The target is a ParB/Sulfiredoxin domain-containing protein from Burkholderiaceae.

Target sequence: MMTSKKEEAMQLAAAALDPDMLPRIGRRAPRVAMNAVTDFTGELGKVEKNLADTQQKLALYEGSLPTRKIRPELIRPSRFANRTERSFDDASFVAFKQEIASAGTNVQPIKVRPAADGLFEIVFGHRRHRACLELGIEVLALIQDGMTDKALFEEMSRENELRKDLSAYELALHYKRGIDLKLYKNWSEIAAVLGKTKSLVSRYSALAELPKAVVDSFESPNDIQPKWAEQLRRVIEADAAAVLEAAKSLKGKKMSARAVFESLINRQAEEFTRVNFPAAVWTESTQRITIEIAKTSLSDAEIKALRQFIGSLSNAGSPG

Starting binder sequence: MFRLTEPSPNFLRIEEDAESMRNGARIKSIRYSVEDGIDYITFKARDGEEEILPVRPTAESLQ

Co-folded model of the target and the binder:
Amino acid sequence: MMTSKKEEAMQLAAAALDPDMLPRIGRRAPRVAMNAVTDFTGELGKVEKNLADTQQKLALYEGSLPTRKIRPELIRPSRFANRTERSFDDASFVAFKQEIASAGTNVQPIKVRPAADGLFEIVFGHRRHRACLELGIEVLALIQDGMTDKALFEEMSRENELRKDLSAYELALHYKRGIDLKLYKNWSEIAAVLGKTKSLVSRYSALAELPKAVVDSFESPNDIQPKWAEQLRRVIEADAAAVLEAAKSLKGKKMSARAVFESLINRQAEEFTRVNFPAAVWTESTQRITIEIAKTSLSDAEIKALRQFIGSLSNAGSPG
Amino acid sequence: MFRLTEPSPNFLRIEEDAESMRNGARIKSIRYSVEDGIDYITFKARDGEEEILPVRPTAESLQ
Repeated sequence: MMTSKKEEAMQLAAAALDPDMLPRIGRRAPRVAMNAVTDFTGELGKVEKNLADTQQKLALYEGSLPTRKIRPELIRPSRFANRTERSFDDASFVAFKQEIASAGTNVQPIKVRPAADGLFEIVFGHRRHRACLELGIEVLALIQDGMTDKALFEEMSRENELRKDLSAYELALHYKRGIDLKLYKNWSEIAAVLGKTKSLVSRYSALAELPKAVVDSFESPNDIQPKWAEQLRRVIEADAAAVLEAAKSLKGKKMSARAVFESLINRQAEEFTRVNFPAAVWTESTQRITIEIAKTSLSDAEIKALRQFIGSLSNAGSPG
Repeated sequence: MFRLTEPSPNFLRIEEDAESMRNGARIKSIRYSVEDGIDYITFKARDGEEEILPVRPTAESLQ
């Protein structure tokens, strides 16, 4: 039964390629037109062979993406690209462009999707595209039809995650853009789609959502450790105005990233009262009392007595 | 914990956790005073022990 049905389908397919299934010229031809039918059959056989050859060639490429050289003026960033993906003003870019000029093309293809009006949008490869644009050479590109906004964003996300030169802050901003542009409802959806843990996404959300004043208090946002972002979020939630004011006062100071972080987290504990007595310096905060004495202010015997007294307090083991 | 350290060859540092001082530190009070032209630092423990150190402004302060 099925074999008989399969044979019928094959005959229908063959009949579809039969001259009888094509436009019929001279279907009821006179005897002179019999010679015309023979000539028409010959031309139809050529068309059928060319079609079969073309279909065979297309089958070899089935499932692969076409790669083409495209004029760089026809390629633009998508609306999902951020400022980091569009930065081209460093010395490494100059060297990178020279490598492309020497090769005559971008050796690694960029990836694009078709857009309106015969244009293309970049999925990844923004630096390679810009280099080719500035050099006036065609860009080697992989083209993917039918790519949705979500698919483009997810491909961009995977490419960014493989880049070892991107900071956690830069990745966090990328994911936040997916939410801001309404591709995803929230950070939980980002975690589910991209296969990330709750803790990683929590750290990314904390990073991406830091107020500008807090980010600007660091010399580079790329120096902010992900574990700090959650602690900063907590203190901002407790008293945003105080943290923002402290962050503004730190801007432009030459401080390590850790010192900036600790100043923002422990603002009250970092305020010291300093009193200079003639023979001692006294500093006091909510967490610590410190007294500094020059050794020349004491005799050796007095230093010994002080060490013994302080030692006795440490060894007593009882409160007070 | 109340500590005596040497942050540099020329200085002694005495430090204590401020919460420990308020809540039951072994030192009850530390006071700087001047009596008869002599500077003193007095350390008073909670058990009533005292250490009174005469301290002298240094040669560094004679600038």

All structures and changes in binding described here are computational predictions, not experimental observations.

The first design makes two edits to the binder, A18K and R31K, and scores above the starting sequence. In a binder loop, A18 forms a backbone hydrogen bond with target Q287 and rests against Q287 and R288. The longer lysine keeps that bond, reaches target I289, forms a salt bridge with E284 and hydrogen bonds to the backbone of S285. Binder position 31 only grazes target W282 with either side chain. K18 is thus the likelier source of the gain, although the edits are not tested separately. Both enter the parent sequence, the best design so far, on which each new edit is made.

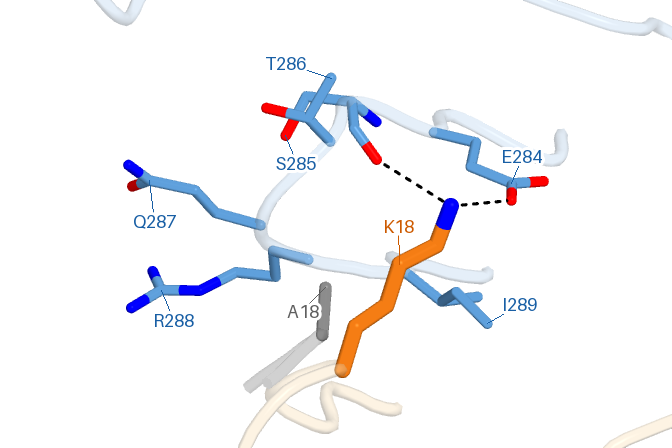
A18K beside target residues E284 to I289, with the old side chain in gray, the new one in orange and the target's residues in blue. Each close-up shows one of several predicted models, with close polar atoms joined by dashes; some don't hold up in repeat predictions, and the text doesn't count them.

D39N is predicted to be tolerated, with no real change in rank. Aspartate and asparagine on this binder strand both make only marginal contact with target P278 and A279, so removing the charge alone seems to offer little. The parent sequence keeps D39.

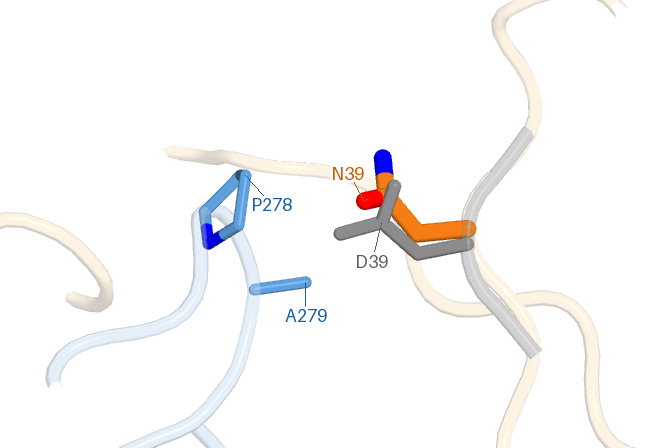
D39N near target P278 and A279.

With E51F, predicted affinity increases. The glutamate, on the binder's fifth strand, lies against F309 of a target helix. Phenylalanine keeps this contact and extends to A305 and L306. That face of the helix is nonpolar, and an aromatic ring probably covers it better than a carboxylate, which prefers water. F51 is carried forward.

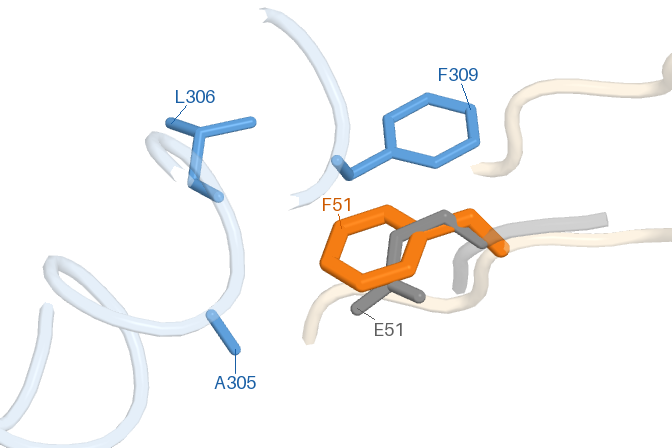
E51F with target A305, L306 and F309.

The next design, F2L, ranks higher than the parent sequence. Both side chains, on the binder's first strand, touch target I310 and L313, while elsewhere binder I30 loses contact with target I291. Leucine may fit the helix surface more comfortably, but the contacts do not explain the gain. L2 is retained.

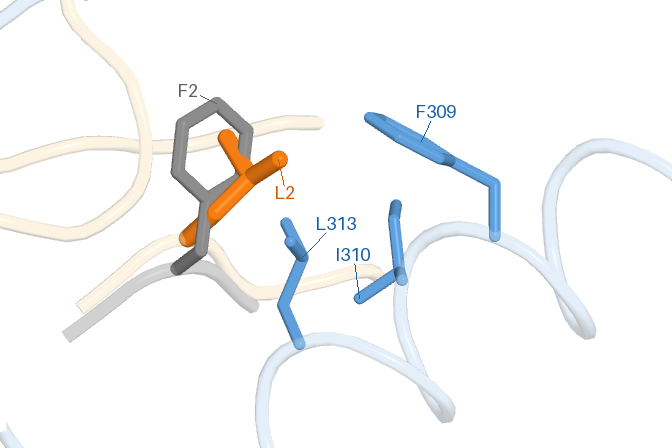
F2L with target F309, I310 and L313.

K18Q scores level with the parent sequence. Glutamine replaces the salt bridge to target E284 with a hydrogen bond, preserves the bonds to the backbones of S285 and Q287, and also touches T286. This suggests that a long polar side chain can serve here without a positive charge. K18 stays.

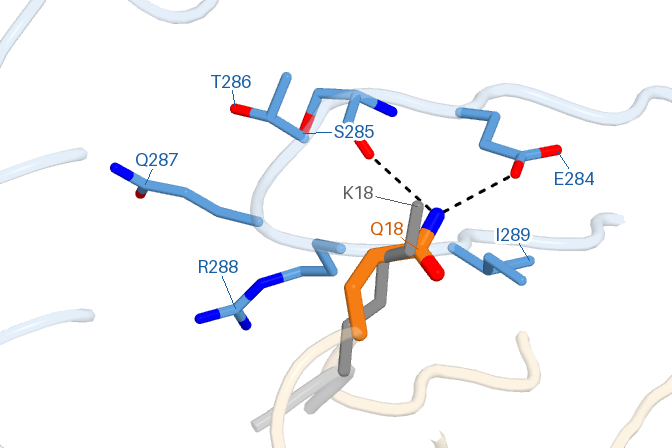
K18Q beside target residues E284 to I289.

A design combining E16F, D39L and D47S is expected to be a stronger binder. E16 pairs with target I289 through the backbone, and F16 adds side-chain contact with that same residue. Where D39 only skims target P278 and A279, L39 settles against F277, which binder V34 now touches too. Binder position 47 has no lasting target contact in either form. Burying nonpolar surface on I289 and F277 is a plausible explanation, and fits the lack of benefit from the polar N39, but no single edit can be credited. All three join the parent sequence.

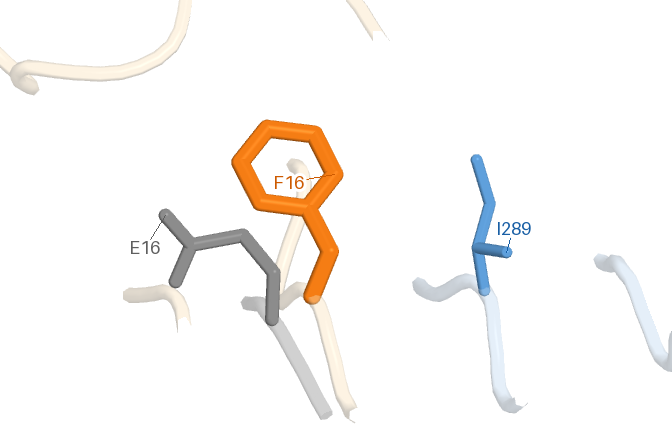
E16F with target I289, showing the old binder superimposed on the new pose.

F16L leaves predicted affinity essentially unchanged. Leucine maintains both the backbone hydrogen bond and the side-chain contact with target I289, so an aromatic ring appears unnecessary here. The parent sequence keeps F16.

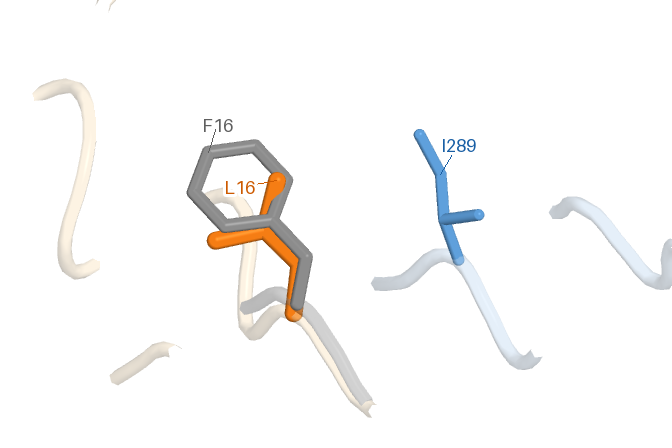
F16L with target I289, showing the old binder superimposed on the new pose.

R56N ranks alongside the parent sequence. In a binder loop, R56 forms a backbone hydrogen bond with target S297 and a salt bridge with E302. The shorter, neutral asparagine keeps only the backbone bond, which suggests that the salt bridge contributes little. R56 remains.

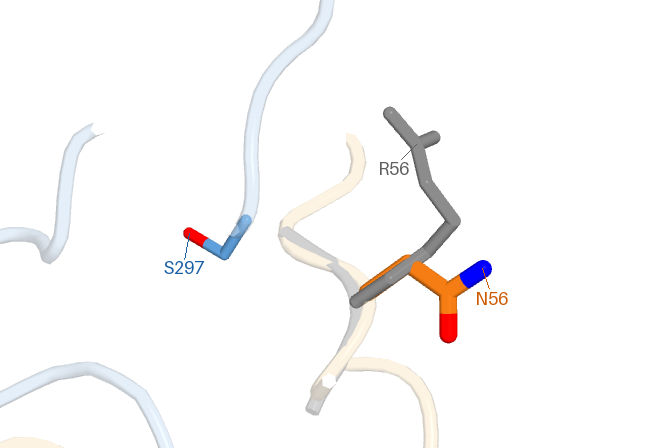
R56N with target S297.

Together, Y32R, F43M and E49L are predicted to be tolerated but bring no gain. Like the tyrosine, R32 lies against target F277 and W282, and it adds a salt bridge to E284. M43 keeps the phenylalanine's contact with target F309 but loses L306, and L49 touches F309 more faintly than the glutamate does. Gains and losses may cancel, or each may be small. None of these edits is kept.

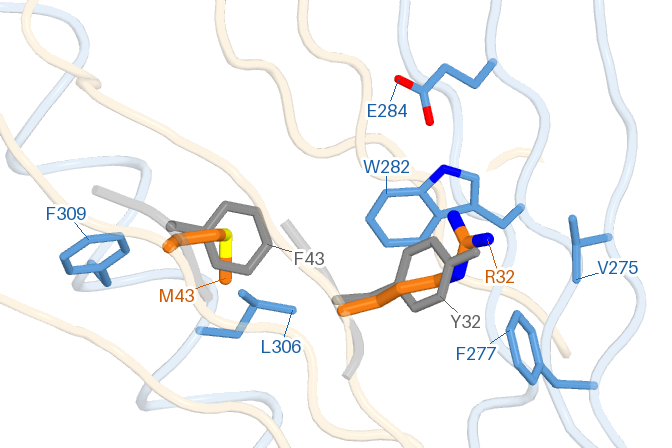
Y32R and F43M with target V275, F277, W282, E284, L306 and F309.

K18R scores about the same as the parent sequence. Arginine reproduces the salt bridge to target E284 and the bonds to the backbones of S285 and Q287, though it no longer leans on R288. Lysine, glutamine and arginine thus look interchangeable, probably because each can reach E284 and donate hydrogen bonds. K18 is left in place.

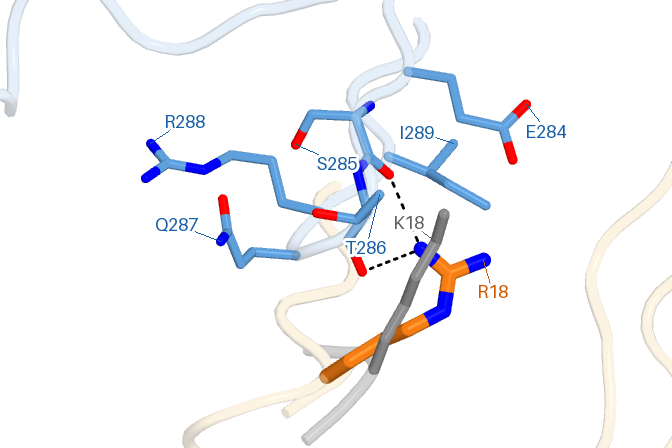
K18R beside target residues E284 to I289.

For R56Q, predicted affinity holds steady. Glutamine gives up the salt bridge to target E302, keeps the backbone pairing with S297 and makes additional contact with that serine. As with asparagine, the backbone seems to matter more than the charge. The parent sequence is unchanged.

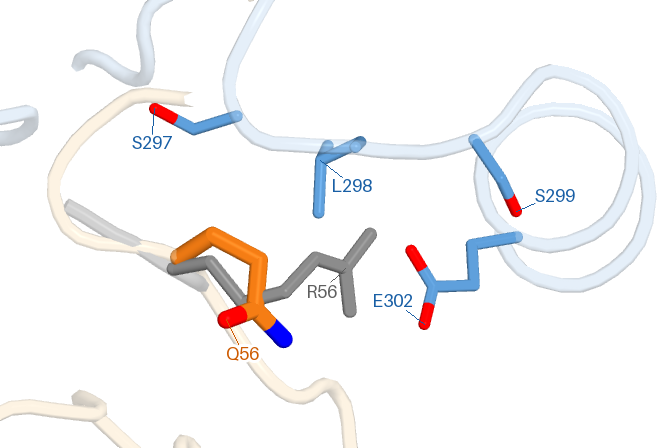
R56Q with target S297, L298, S299 and E302.

The pair N10D and M21T ranks neither higher nor lower. Binder position 10 hydrogen bonds to target K295 through the backbone in both designs, and the new aspartate forms no salt bridge with that lysine. Neither methionine nor threonine at binder position 21 stays in contact with the target. The edits are not carried forward.

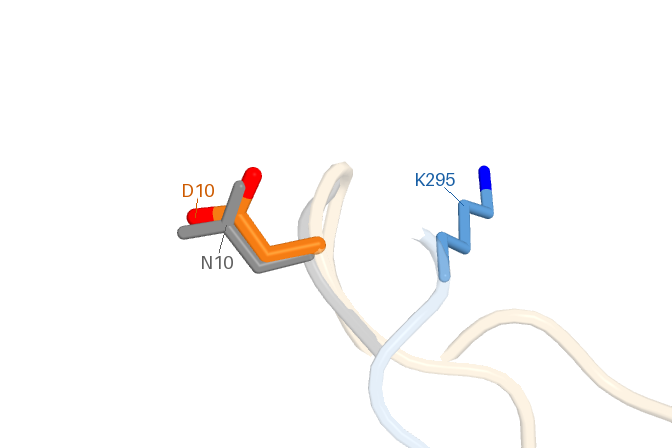
N10D with target K295.

Y32I is predicted to be damaging. On the binder's third strand, isoleucine still touches target F277 and W282, as tyrosine does, but binder I41 loses its contact with W282. A short, branched side chain may cover these aromatic rings less well than tyrosine or the long arginine tolerated in an earlier combination. The contacts alone do not settle the cause. Y32 stays.

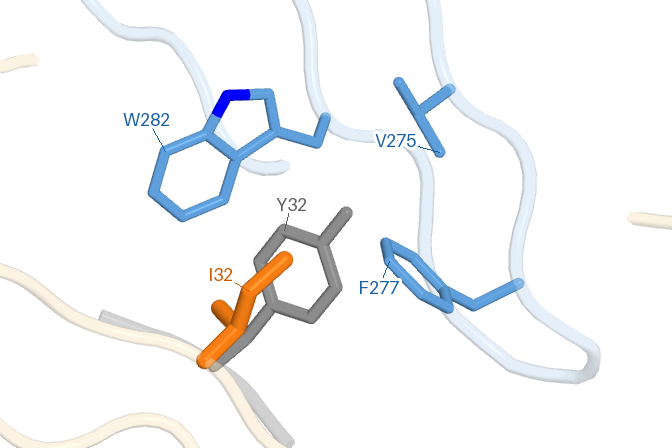
Y32I with target V275, F277 and W282.

A design with L4F, I14K and K18P scores far below the parent sequence. No reliable bound structure is predicted, so only the old contacts can guide an explanation. Binder L4 sits against target L306, R307 and I310, where phenylalanine may be too bulky. Binder I14 pairs with the backbone of target I291 and touches L306, so lysine would bring a charge into nonpolar surroundings. Proline at binder position 18 cannot form the salt bridge to target E284 and may distort the loop. Any of these could be responsible, and all are discarded.

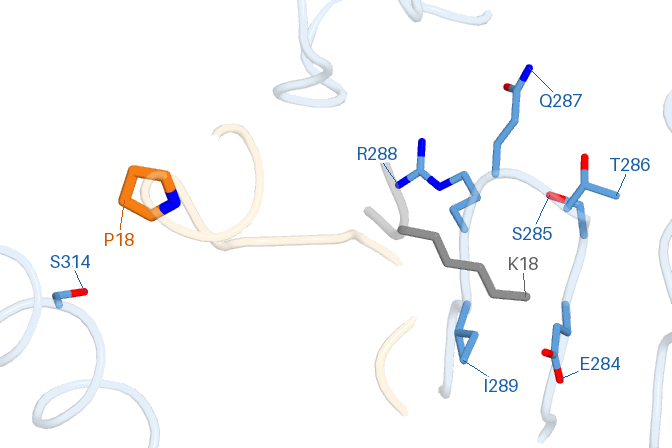
K18P with target E284 to I289 and S314, showing the variant superimposed on the earlier design's pose.

With L12M, I14M and K18G, predicted affinity decreases. Both methionines preserve the backbone pairing of the binder's second strand with the target. M12 touches target K295 and I303 as leucine does, and M14 adds side-chain contacts with I291 and I293 to the one with L306. Glycine keeps the backbone bond to target Q287 but loses all the lysine's other contacts, including those with E284 and S285. That loss is the most visible explanation, although the flexible methionines may also carry a cost. The parent sequence stands.

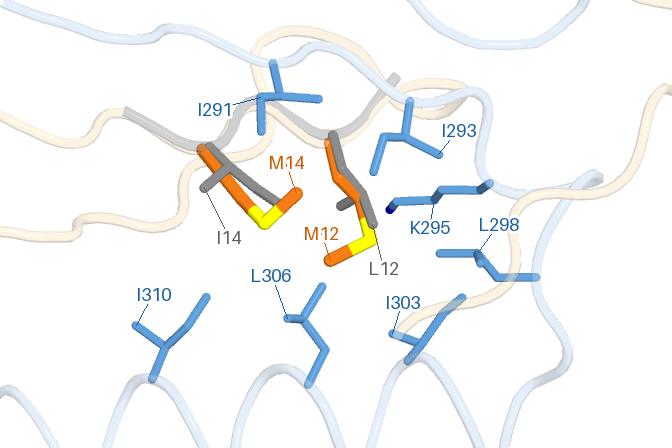
L12M and I14M with target I291, I293, K295, L298, I303, L306 and I310.

The combination E19D, I30V and V34T is expected to be a weaker binder. D19 loses the glutamate's faint contact with target Q287. V30 still touches target W282, but the more polar T34 lacks the valine's contact with F277. Elsewhere, binder I27 shifts from target F309 and L313 to W282, and binder Y32 loses W282. Poorer coverage of these nonpolar surfaces is a likely cause, though it cannot be assigned to one edit. None is adopted.

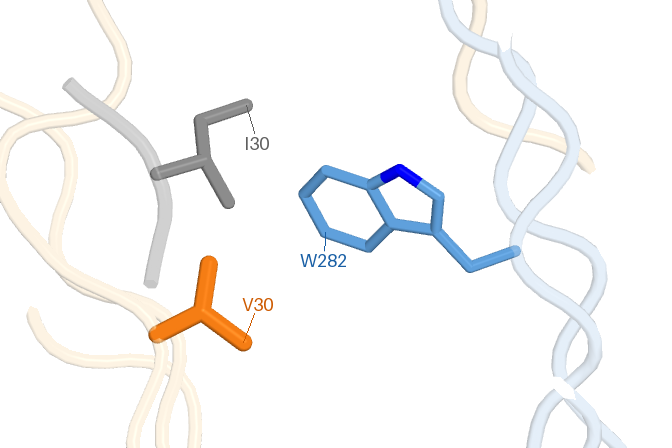
I30V with target W282, showing the old binder superimposed on the new pose.

The best design overall is therefore the parent sequence carrying F2L, E16F, A18K, R31K, D39L, D47S and E51F. It ranks far higher than the start, and its interface is predicted with confidence.

Final binder sequence: MLRLTEPSPNFLRIEFDKESMRNGARIKSIKYSVEDGILYITFKARSGEEFILPVRPTAESLQ

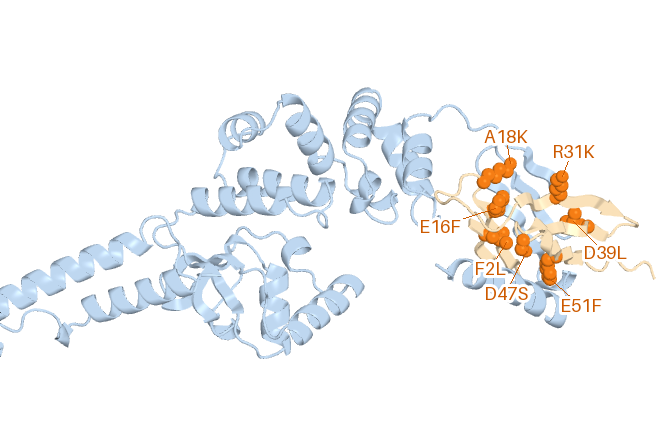
The whole final complex, with the target in pale blue, the binder in pale orange and the side chains that differ from the start as orange spheres.

For this target, the predictions favor a binder that pairs its backbone with the target's strand and covers the nonpolar surfaces nearby. Binder positions 10, 12, 14, 16 and 18 provide the pairing, from target K295 back to Q287. Within that stretch, the best design has aliphatic residues at 12 and 14, phenylalanine or leucine serves at 16, and position 18 suits a long hydrogen-bond donor that reaches target E284.

Against the target helix bearing L306, F309, I310 and L313, the predictions favor leucine at binder position 2 and phenylalanine at 51, supported by L4, I27 and F43. Target F277 and W282 are best covered by a large side chain at binder position 32, with nonpolar neighbors at 30, 34, 39 and 41. Charge appears optional at binder positions 18 and 56.

The predictions argue against isoleucine at binder position 32 and glutamate at 51. Less certainly, because these edits appear only in combinations, they also discourage phenylalanine at 4, lysine at 14, proline or glycine at 18, and smaller or more polar side chains at 30 and 34.